Mutating a nanobody against a Bacillales anti-sigma factor

The starting design was a 114-residue nanobody (VHH), modelled lying across the strands and neighbouring loops of an anti-sigma regulatory factor, a serine/threonine protein kinase from Bacillales. Every structure and binding outcome here came from computation rather than experiment.

Target sequence: MNNYEEELKLLVKKADDISRAMDMTDEIANKMGFIHYDRLFLRLVTEEACMNAYEYCQKTNQQGFWICWDHNHKDCLSIFIKHRGKKFAITPMNGTNRGLRGRGLHLIVNLMDYVQVQGCGEYVELVMTKCITQNLKEGIGY

Starting design: QVQLVESGGGLVQVGGSLRLSCVVSGSIDNLPIMGWYRQAPGKRREMVADIIFLDRTNYAGSVKGRFTISRDNAKKTSYLQMNNVKPEDTGVYYCRLKTGDAYWGQGTQVTVSS

Modelled complex:
């Protein structure tokens, strides 16, 4: 019997599931104590990452993709998006980037503390981590 | 196919030290979140320590200051250095890798004798 939280994950098959994923991210971030701005950024990042994966899965005729959350680390939330495919770069693009992938990925890199794409067998995973800002005191804003 | 193999468990005297190792094999590029969990007889499995990106670490209160988690990404290996062990540290220790899925080792027994 496990004394840790079970894996929290969602299979995203249709656009409405993206809204559910955003709500789940926000609920988890709220329970962890993320401040309001970070929760908004986490919702936005979840939407952008899910839209990117959704479009890829449609183009490659995949049924859907998985989004998973790890919040066992006290101060940091990690979000994984997993589907079949090849690794792709998340390097910052220059100002002439016209692709939806480039713009959405730039947002994620700017808002998250850690972003990486990795391969695992036939799967590719986007891994994104945001940590709680440690300078806030109880009852004090910025 | 990803596999985790723990080693280094055994009998250790109260106040002693032991180092656990976990080798990850299979087709995976990185080890985003590595952790050590333990389960004492009749109790639930509990987190002991984890190490995530940029080597940020987290420890259960009961082991903080005594245990140290580390990793060597080149060797795809995680370590748990257990110092000043206590009888309540007795249990089966499991290595965990978290990606989009969770992977677990088979566990290694640690027994602290007085």
């Amino acid at each position: 019997m496990n004394n840790y939280e079970e894996e929290l994950k969602l299979l995203v098959k249709k656009a409405d599931d993206i809204s559910r994923a955003m709500d789940m991210t926000d609920e988890i971030a709220n329970k962890m104590g993320f401040i309001h701005y970070d929760r908004l950024f986490l919702r936005l990042v979840t939407e952008e990452a899910c839209m990117n994966a959704y479009e890829y899965c449609q183009k490659t005729n995949q049924q859907g993709f998985w989004i998973c959350w790890d919040h066992n680390h006290k101060d940091c939330l990690s979000i994984f998006i997993k589907h079949r495919g090849k690794k792709f770069a998340i390097t910052p693009m220059n100002g002439t980037n016209r692709g939806l992938r480039g713009r959405g990925l730039h947002l994620i890199v700017n808002l998250m503390d850690y972003v990486q794409v990795q391969g695992c067998g036939e799967y590719v995973e986007l891994v994104m981590t945001k940590c709680i800002t440690q300078n806030l005191k109880e009852g004090i804003g910025y | 196919q990803v596999q985790l193999v723990e080693s280094g468990g055994g009998l250790v005297q109260v106040g002693g030290s032991l180092r656990l190792s976990c080798v990850v094999s299979g087709s995976i590029d990185n080890l985003p979140i590595m952790g050590w969990y333990r389960q004492a007889p009749g109790k639930r499995r509990e987190m002991v320590a984890d190490i995530i990106f940029l080597d940020r670490t987290n420890y259960a209160g009961s082991v903080k200051g005594r245990f140290t988690i580390s990793r060597d990404n080149a060797k795809k290996t995680s370590y748990l250095q257990m110092n000043n062990v206590k009888p309540e540290d007795t249990g089966v220790y499991y290595c965990r890798l978290k990606t989009g899925d969770a992977y677990w080792g088979q566990g290694t027994q640690v027994t602290v004798s007085s």

Numbering runs sequentially along each chain, not by an antibody scheme, and residues are the binder's unless assigned to the target. CDR1 ran beside target residues Gln118 to Gly121 and rested Pro32 and Ile33 on target Phe80. CDR2 covered target His73, Cys76 and Tyr114. CDR3 supplied salt bridges, from Arg96 to target Asp70 and from Asp101 to target Lys82, while framework residues Arg45 and Trp104 lay against target Tyr4. Each step mutated the best design so far, called the incumbent.

1. N58S+A102E. Asn58 in CDR2 had rested on target His73, and Ala102 in CDR3 had only grazed target Glu7. The variant was predicted to bind more strongly and became the incumbent. Ser58 kept its packing and added a hydrogen bond to the backbone of target Lys74, while Glu102 lay against target Tyr4 and hydrogen-bonded to it. Either new polar contact could account for the gain.

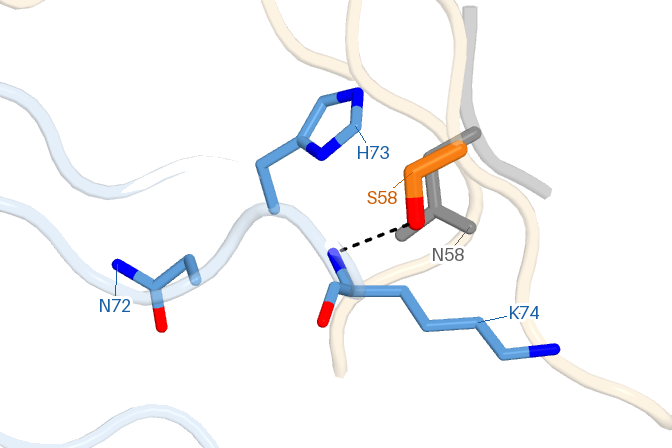
N58S beside target Asn72, His73 and Lys74, with the old side chain gray, the new one orange and target residues blue. Only one of the repeated predictions is pictured each time, with dashes for its possible hydrogen bonds; the text goes by what most predictions agree on, which may be fewer bonds.

2. I33N+E102S. Ile33 in CDR1 had packed against target Asp70 and Phe80, and Glu102 had held target Tyr4. Set against the incumbent, the variant's predicted binding was about the same, and it was not kept. Asn33 hydrogen-bonded to target Asp70 and Ser78, and Ser102 to target Glu7. These bonds may have roughly repaid the lost packing.

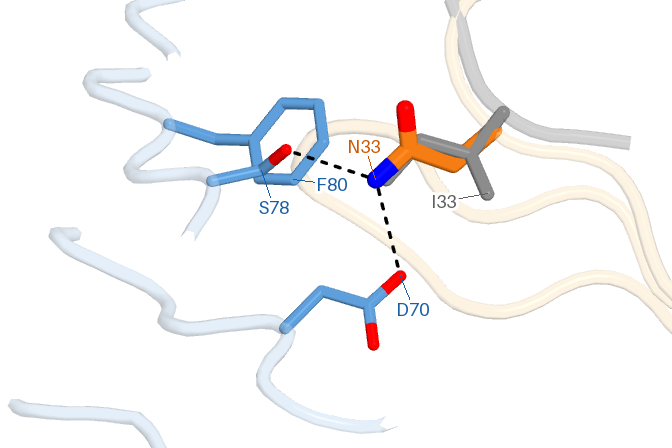
I33N with target Asp70, Ser78 and Phe80.

3. S27T+I28P+G100A. In CDR1, Ser27 had brushed target Gly119 to Gly121 and Ile28 had rested on target Cys120. In CDR3, the Gly100 backbone had hydrogen-bonded to target Glu125. Predicted effect: favorable for binding, and all three mutations were carried forward. Ala100 kept the bond and added packing against target Phe80, Lys82 and Glu125. Pro28 stayed on target Cys120, Thr27 had no lasting contact, and Ser58 lost its bond to target Lys74. The new methyl probably filled a small gap, although proline may also have helped by stiffening CDR1.

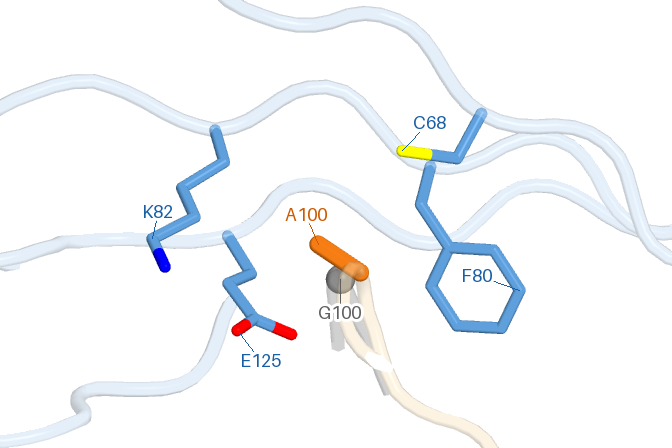
G100A with target Cys68, Phe80, Lys82 and Glu125.

4. T27S+D29P. Thr27 had been without a steady partner, whereas Asp29 in CDR1 had made a salt bridge to target Lys87 and hydrogen bonds to target Gly119. The variant was expected to bind more strongly and became the incumbent. The restored Ser27 stayed free and Pro29 only skimmed target Gln118 and Gly119, but Asn30 gained a hydrogen bond to target Gln118. Given what was lost, the contacts explain this poorly. Proline may have held the loop in a useful shape.

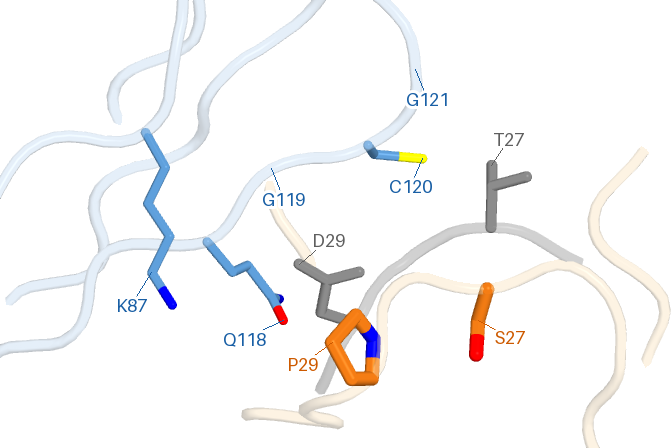
T27S+D29P with target Lys87 and Gln118 to Gly121.

5. I52T+A100L. Ile52 in CDR2 had sat against target His73 and Cys76, and Ala100 against target Phe80, Lys82 and Glu125. Compared with the incumbent, predicted binding was far inferior, and the pair was dropped. No reliable pose emerged, so there were no contacts to read. Leucine may have overfilled the space around alanine, and threonine may have weakened the nonpolar CDR2 contact.

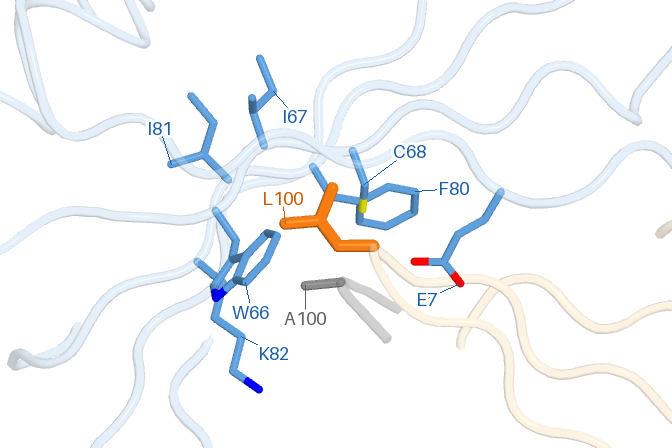
A100L laid onto the incumbent's pose, with target Trp66, Cys68, Phe80 and Lys82.

6. N30S+R56K+K98R. Asn30 in CDR1 had hydrogen-bonded to target Gln116 and Gln118, and Arg56 in CDR2 had lain on target Cys76 and Cys131. Lys98 in CDR3 had touched target Asp70 and Phe80 and paired with target Glu7. Predicted effect: neutral for binding, so the incumbent stayed. Ser30 still bonded to both glutamines, Lys56 covered the same cysteines, and Arg98 added a salt bridge to target Asp70. These conservative swaps seemed largely to preserve the existing chemistry.

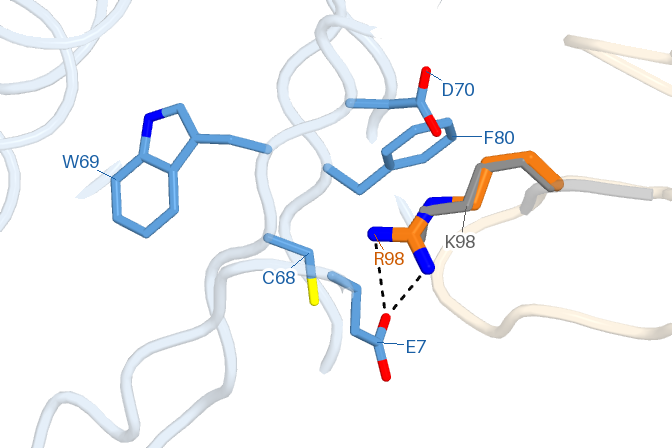
K98R with target Glu7, Asp70 and Phe80.

7. S58G+Y59A+T99E. In CDR2, Ser58 had rested on target His73 and Tyr59 had grazed target Lys74. Thr99 in CDR3 had lightly touched target Phe80 and Glu125. The variant was predicted to bind much less strongly and was discarded. The pose shifted, none of the new residues held a contact, and Pro28 and Asn30 lost interactions with target Gln118. Trimming two side chains may have loosened CDR2, or target Glu125 may have repelled Glu99.

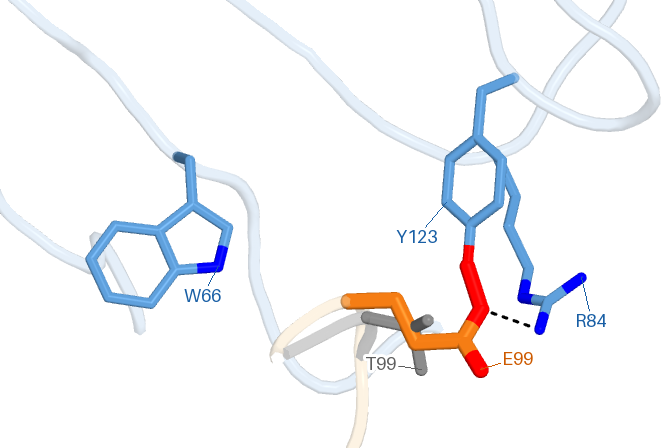
T99E with target Trp66, Arg84 and Tyr123, the old binder laid onto the new pose.

8. T57D+E102P. Thr57 in CDR2 had just reached target His73. Glu102 had bonded to target Tyr4 while sitting near the like charge of target Glu7. Against the incumbent, computed binding was far inferior, and neither mutation was kept. Asp57 remained marginal, Pro102 let go of the tyrosine, and CDR1 lost contacts with target Gln118 and Cys120, although Asp101 gained a salt bridge to target Lys9. Proline may have distorted CDR3, but the added charge at 57 could also have contributed.

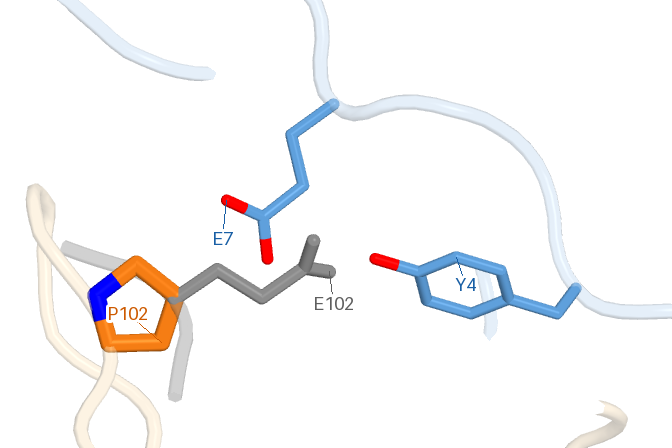
E102P with target Tyr4 and Glu7.

9. N30L+I52L+T57S. Asn30 had bonded to target Gln116 and Gln118, Ile52 had covered target His73 and Cys76, and Thr57 had brushed that histidine. Predicted effect: neutral for binding, with no change of incumbent. Leu30 lay on both glutamines and kept the backbone bond, while Leu52 and Ser57 reproduced the earlier contacts. Nearby, Leu54 gained packing on target Tyr114 as Phe53 lost it on target Thr129 and Cys131. Gains and losses probably cancelled.

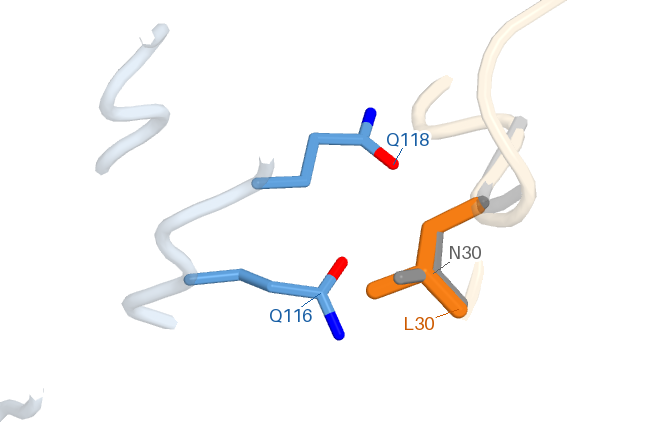
N30L with target Gln116 and Gln118.

10. I52L+R96N+A100R. Ile52 had touched target His73 and Cys76, Arg96 in CDR3 had paired with target Asp70, and Ala100 had nestled against target Phe80, Lys82 and Glu125. The variant was expected to bind much less strongly and was set aside. It could not be placed on the target with confidence. Asparagine cannot make a salt bridge, and arginine at 100 would bring bulk and positive charge beside target Lys82, so either could have been responsible.

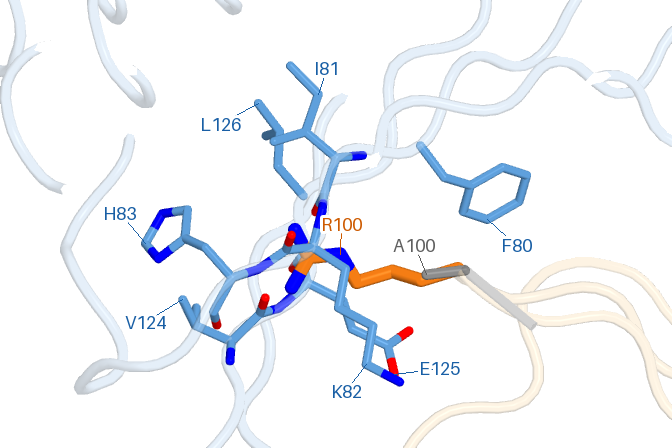
A100R laid onto the incumbent's pose, with target Phe80, Lys82 and Glu125.

11. P32A+I52L. Pro32 in CDR1 had packed against target Phe80 and Val127, and Ile52 against target His73 and Cys76. Beside the incumbent, the variant's predicted binding was far inferior, and it was dropped. Leu52 kept its partners, but Ala32 had none, the pose moved, and Pro28 and Asn30 lost packing. Since I52L had been tolerated among the step 9 mutations, suspicion fell on losing the proline ring, which probably both shaped CDR1 and covered a hydrophobic patch.

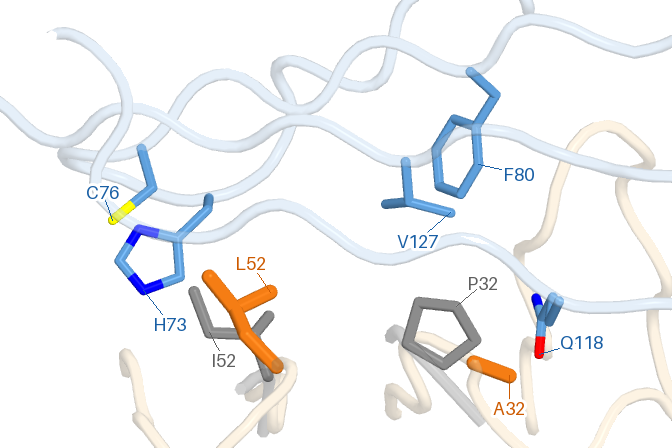
P32A+I52L with target His73, Cys76, Phe80 and Val127.

12. P32Y+F53R+S58R. Pro32 had sat on target Phe80 and Val127, Phe53 in CDR2 on target Tyr114, Thr129 and Cys131, and Ser58 on target His73. Predicted effect: strongly unfavorable for binding, so nothing was retained. Tyr32 extended its reach to target Tyr114 and Thr129, and Arg58 bonded to the backbone of target Asn72. However, Arg53 kept only target Tyr114, and CDR1 lost contacts with target Gln118 and Cys120. Tyrosine may have pushed CDR1 outward, while arginine probably replaced the phenyl ring poorly.

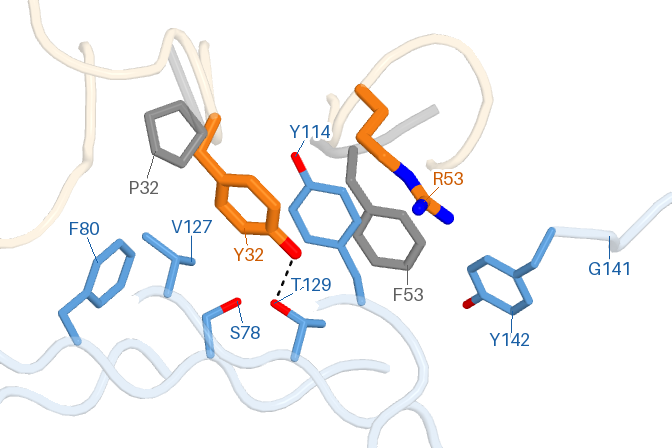
P32Y+F53R with target Phe80, Tyr114, Val127 and Thr129.

13. R56K+A100G. Arg56 had lain on target Cys76 and Cys131, and Ala100 on target Phe80, Lys82 and Glu125. The variant was predicted to bind less strongly and was not adopted. Lys56 retained its contacts, but Gly100 kept only the backbone bond to target Glu125, and Asn30 lost a hydrogen bond to target Gln118. With R56K also present in the neutral step 6, the missing methyl was the likelier cause.

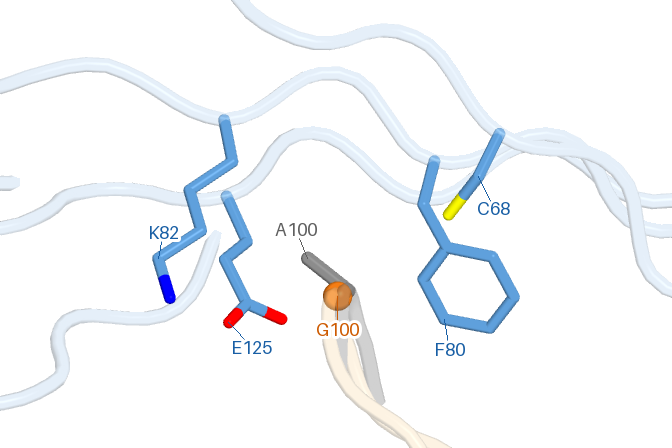
A100G with target Cys68, Phe80, Lys82 and Glu125.

14. R96H+E102K. Arg96 had formed a salt bridge with target Asp70, and Glu102 had engaged target Tyr4. Set against the incumbent, modelled binding was far inferior, and the pair was rejected. His96 found no steady partner, Lys102 only grazed target Glu7, and the pose shifted, taking Pro32 off target Phe80. Histidine was probably too short and too weakly charged to replace arginine, and the charge reversal at 102 yielded no salt bridge in return.

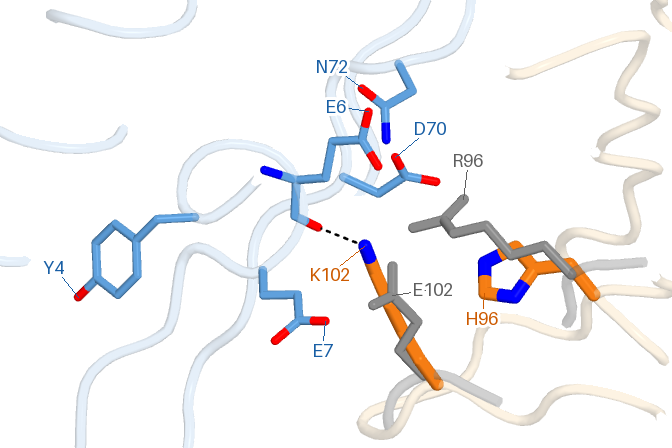
R96H+E102K with target Tyr4, Glu7 and Asp70.

15. I52K+A100I. Ile52 had covered target His73 and Cys76, and Ala100 had fitted against target Phe80, Lys82 and Glu125. Predicted effect: strongly unfavorable for binding, and the incumbent stood. The complex had no dependable pose, leaving the cause uncertain. Lysine would put a charge where a nonpolar side chain had packed, and branched isoleucine might crowd the site at 100.

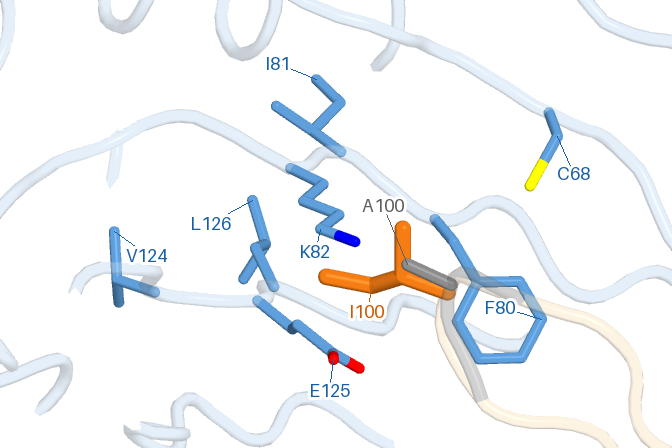
A100I laid onto the incumbent's pose, with target Cys68, Phe80, Lys82 and Glu125.

16. K98R+D101S+E102G. Along CDR3, Lys98 had paired with target Glu7 and touched target Asp70 and Phe80, Asp101 had paired with target Lys82, and Glu102 had held target Tyr4. The variant was expected to bind much less strongly and was discarded. Arg98 engaged only target Asp70, Ser101 reduced its salt bridge to a hydrogen bond, and Gly102 lost contact. Arg96 picked up target Tyr4 and Glu7, but CDR1 loosened. As K98R had been tolerated in step 6, removing the two acidic side chains seemed the likelier cost.

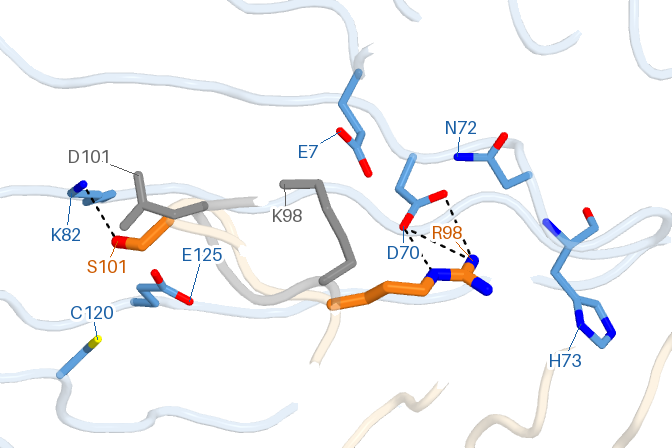
K98R+D101S with target Glu7, Asp70, Lys82 and Glu125.

17. F53Y+A100I. Phe53 had rested on target Tyr114, Thr129 and Cys131, and Ala100 on target Phe80, Lys82 and Glu125. Compared with the incumbent, predicted binding was inferior, and the variant was left behind. Tyr53 kept the same partners. Ile100 additionally reached target Trp66, Cys68 and Ile81, while Pro32 slipped off target Val127. Isoleucine could thus be accommodated, but perhaps at the expense of the fit elsewhere. The milder loss also suggested that I52K had contributed in step 15.

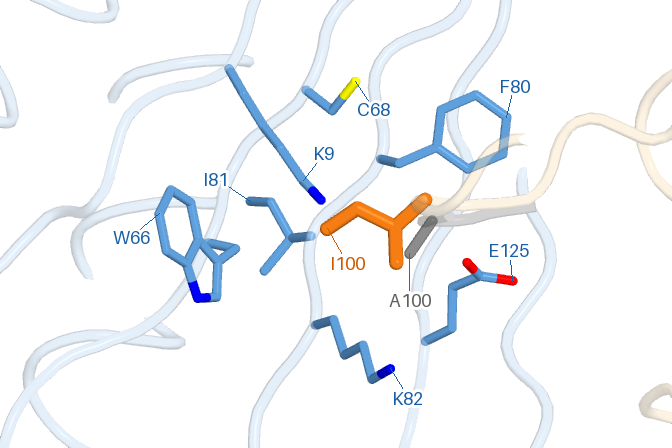
A100I with target Trp66, Cys68, Phe80, Ile81, Lys82 and Glu125.

18. I33D+D50E+Y59W. Ile33 had lain on target Asp70 and Phe80, Asp50 in CDR2 had hydrogen-bonded to target His73, and Tyr59 had skimmed target Lys74. Predicted effect: strongly unfavorable for binding, and none was kept. No trustworthy pose was obtained. Uncharged asparagine had been tolerated at 33 in step 2, so repulsion between Asp33 and target Asp70 was plausible, though the larger residues at 50 and 59 could not be cleared.

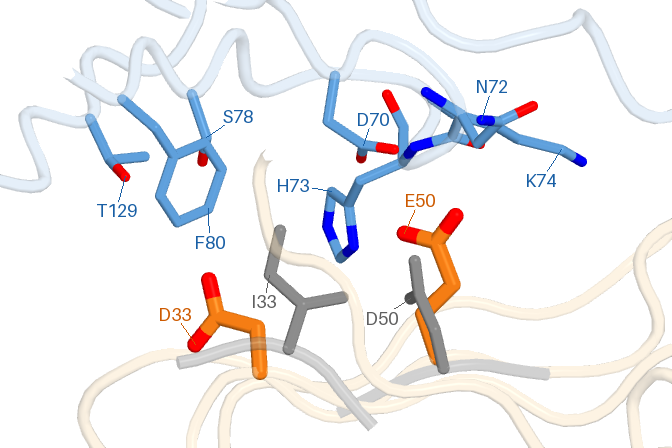
I33D+D50E laid onto the incumbent's pose, with target Asp70, His73 and Phe80.

The best design overall was the incumbent from step 4, which carried I28P+D29P+N58S+G100A+A102E. It was predicted to bind far better than the start, with a confidently modelled interface.

Final design: QVQLVESGGGLVQVGGSLRLSCVVSGSPPNLPIMGWYRQAPGKRREMVADIIFLDRTSYAGSVKGRFTISRDNAKKTSYLQMNNVKPEDTGVYYCRLKTADEYWGQGTQVTVSS

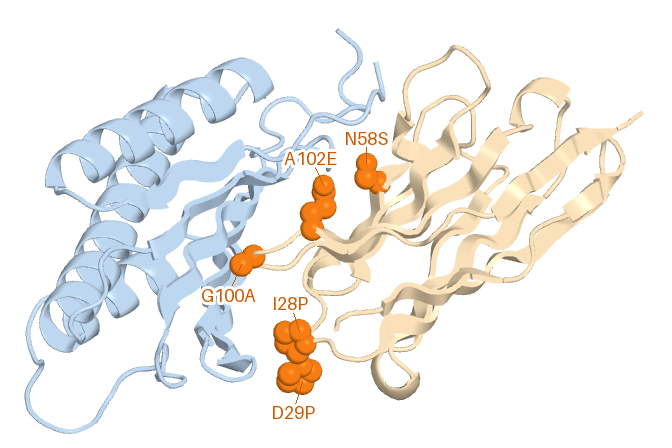
The whole final complex, with the target pale blue, the binder pale orange and side chains that differ from the start as orange spheres.

The predictions favor a close, largely nonpolar fit around target Phe80, supplied by Pro32, Ile33 and Ala100. Size appears to matter at 100, where variants with glycine, leucine, isoleucine or arginine all fared worse than the alanine design. Prolines at 28 and 29 accompanied gains, whereas position 30 accepted serine or leucine with its backbone bond to target Gln118 intact. In CDR2, the models favor isoleucine or leucine at 52, an aromatic ring at 53, arginine or lysine at 56, and Asp50 and Ser58 beside target His73.

In CDR3 they favor matched charges: Arg96 for target Asp70, lysine or arginine at 98 for target Glu7, and Asp101 for target Lys82. Glu102 joins the framework in holding target Tyr4, although serine was tolerated there in one combination. Because mutations always came in groups, these assignments remain inferences. The predictions argue against shrinking or enlarging Pro32, placing charges at 33, 52 or 53, removing Arg96, adding bulk at 100, or putting proline, glycine or lysine at 102. They also give little reward to extra local contacts when CDR1 loses its hold on the target.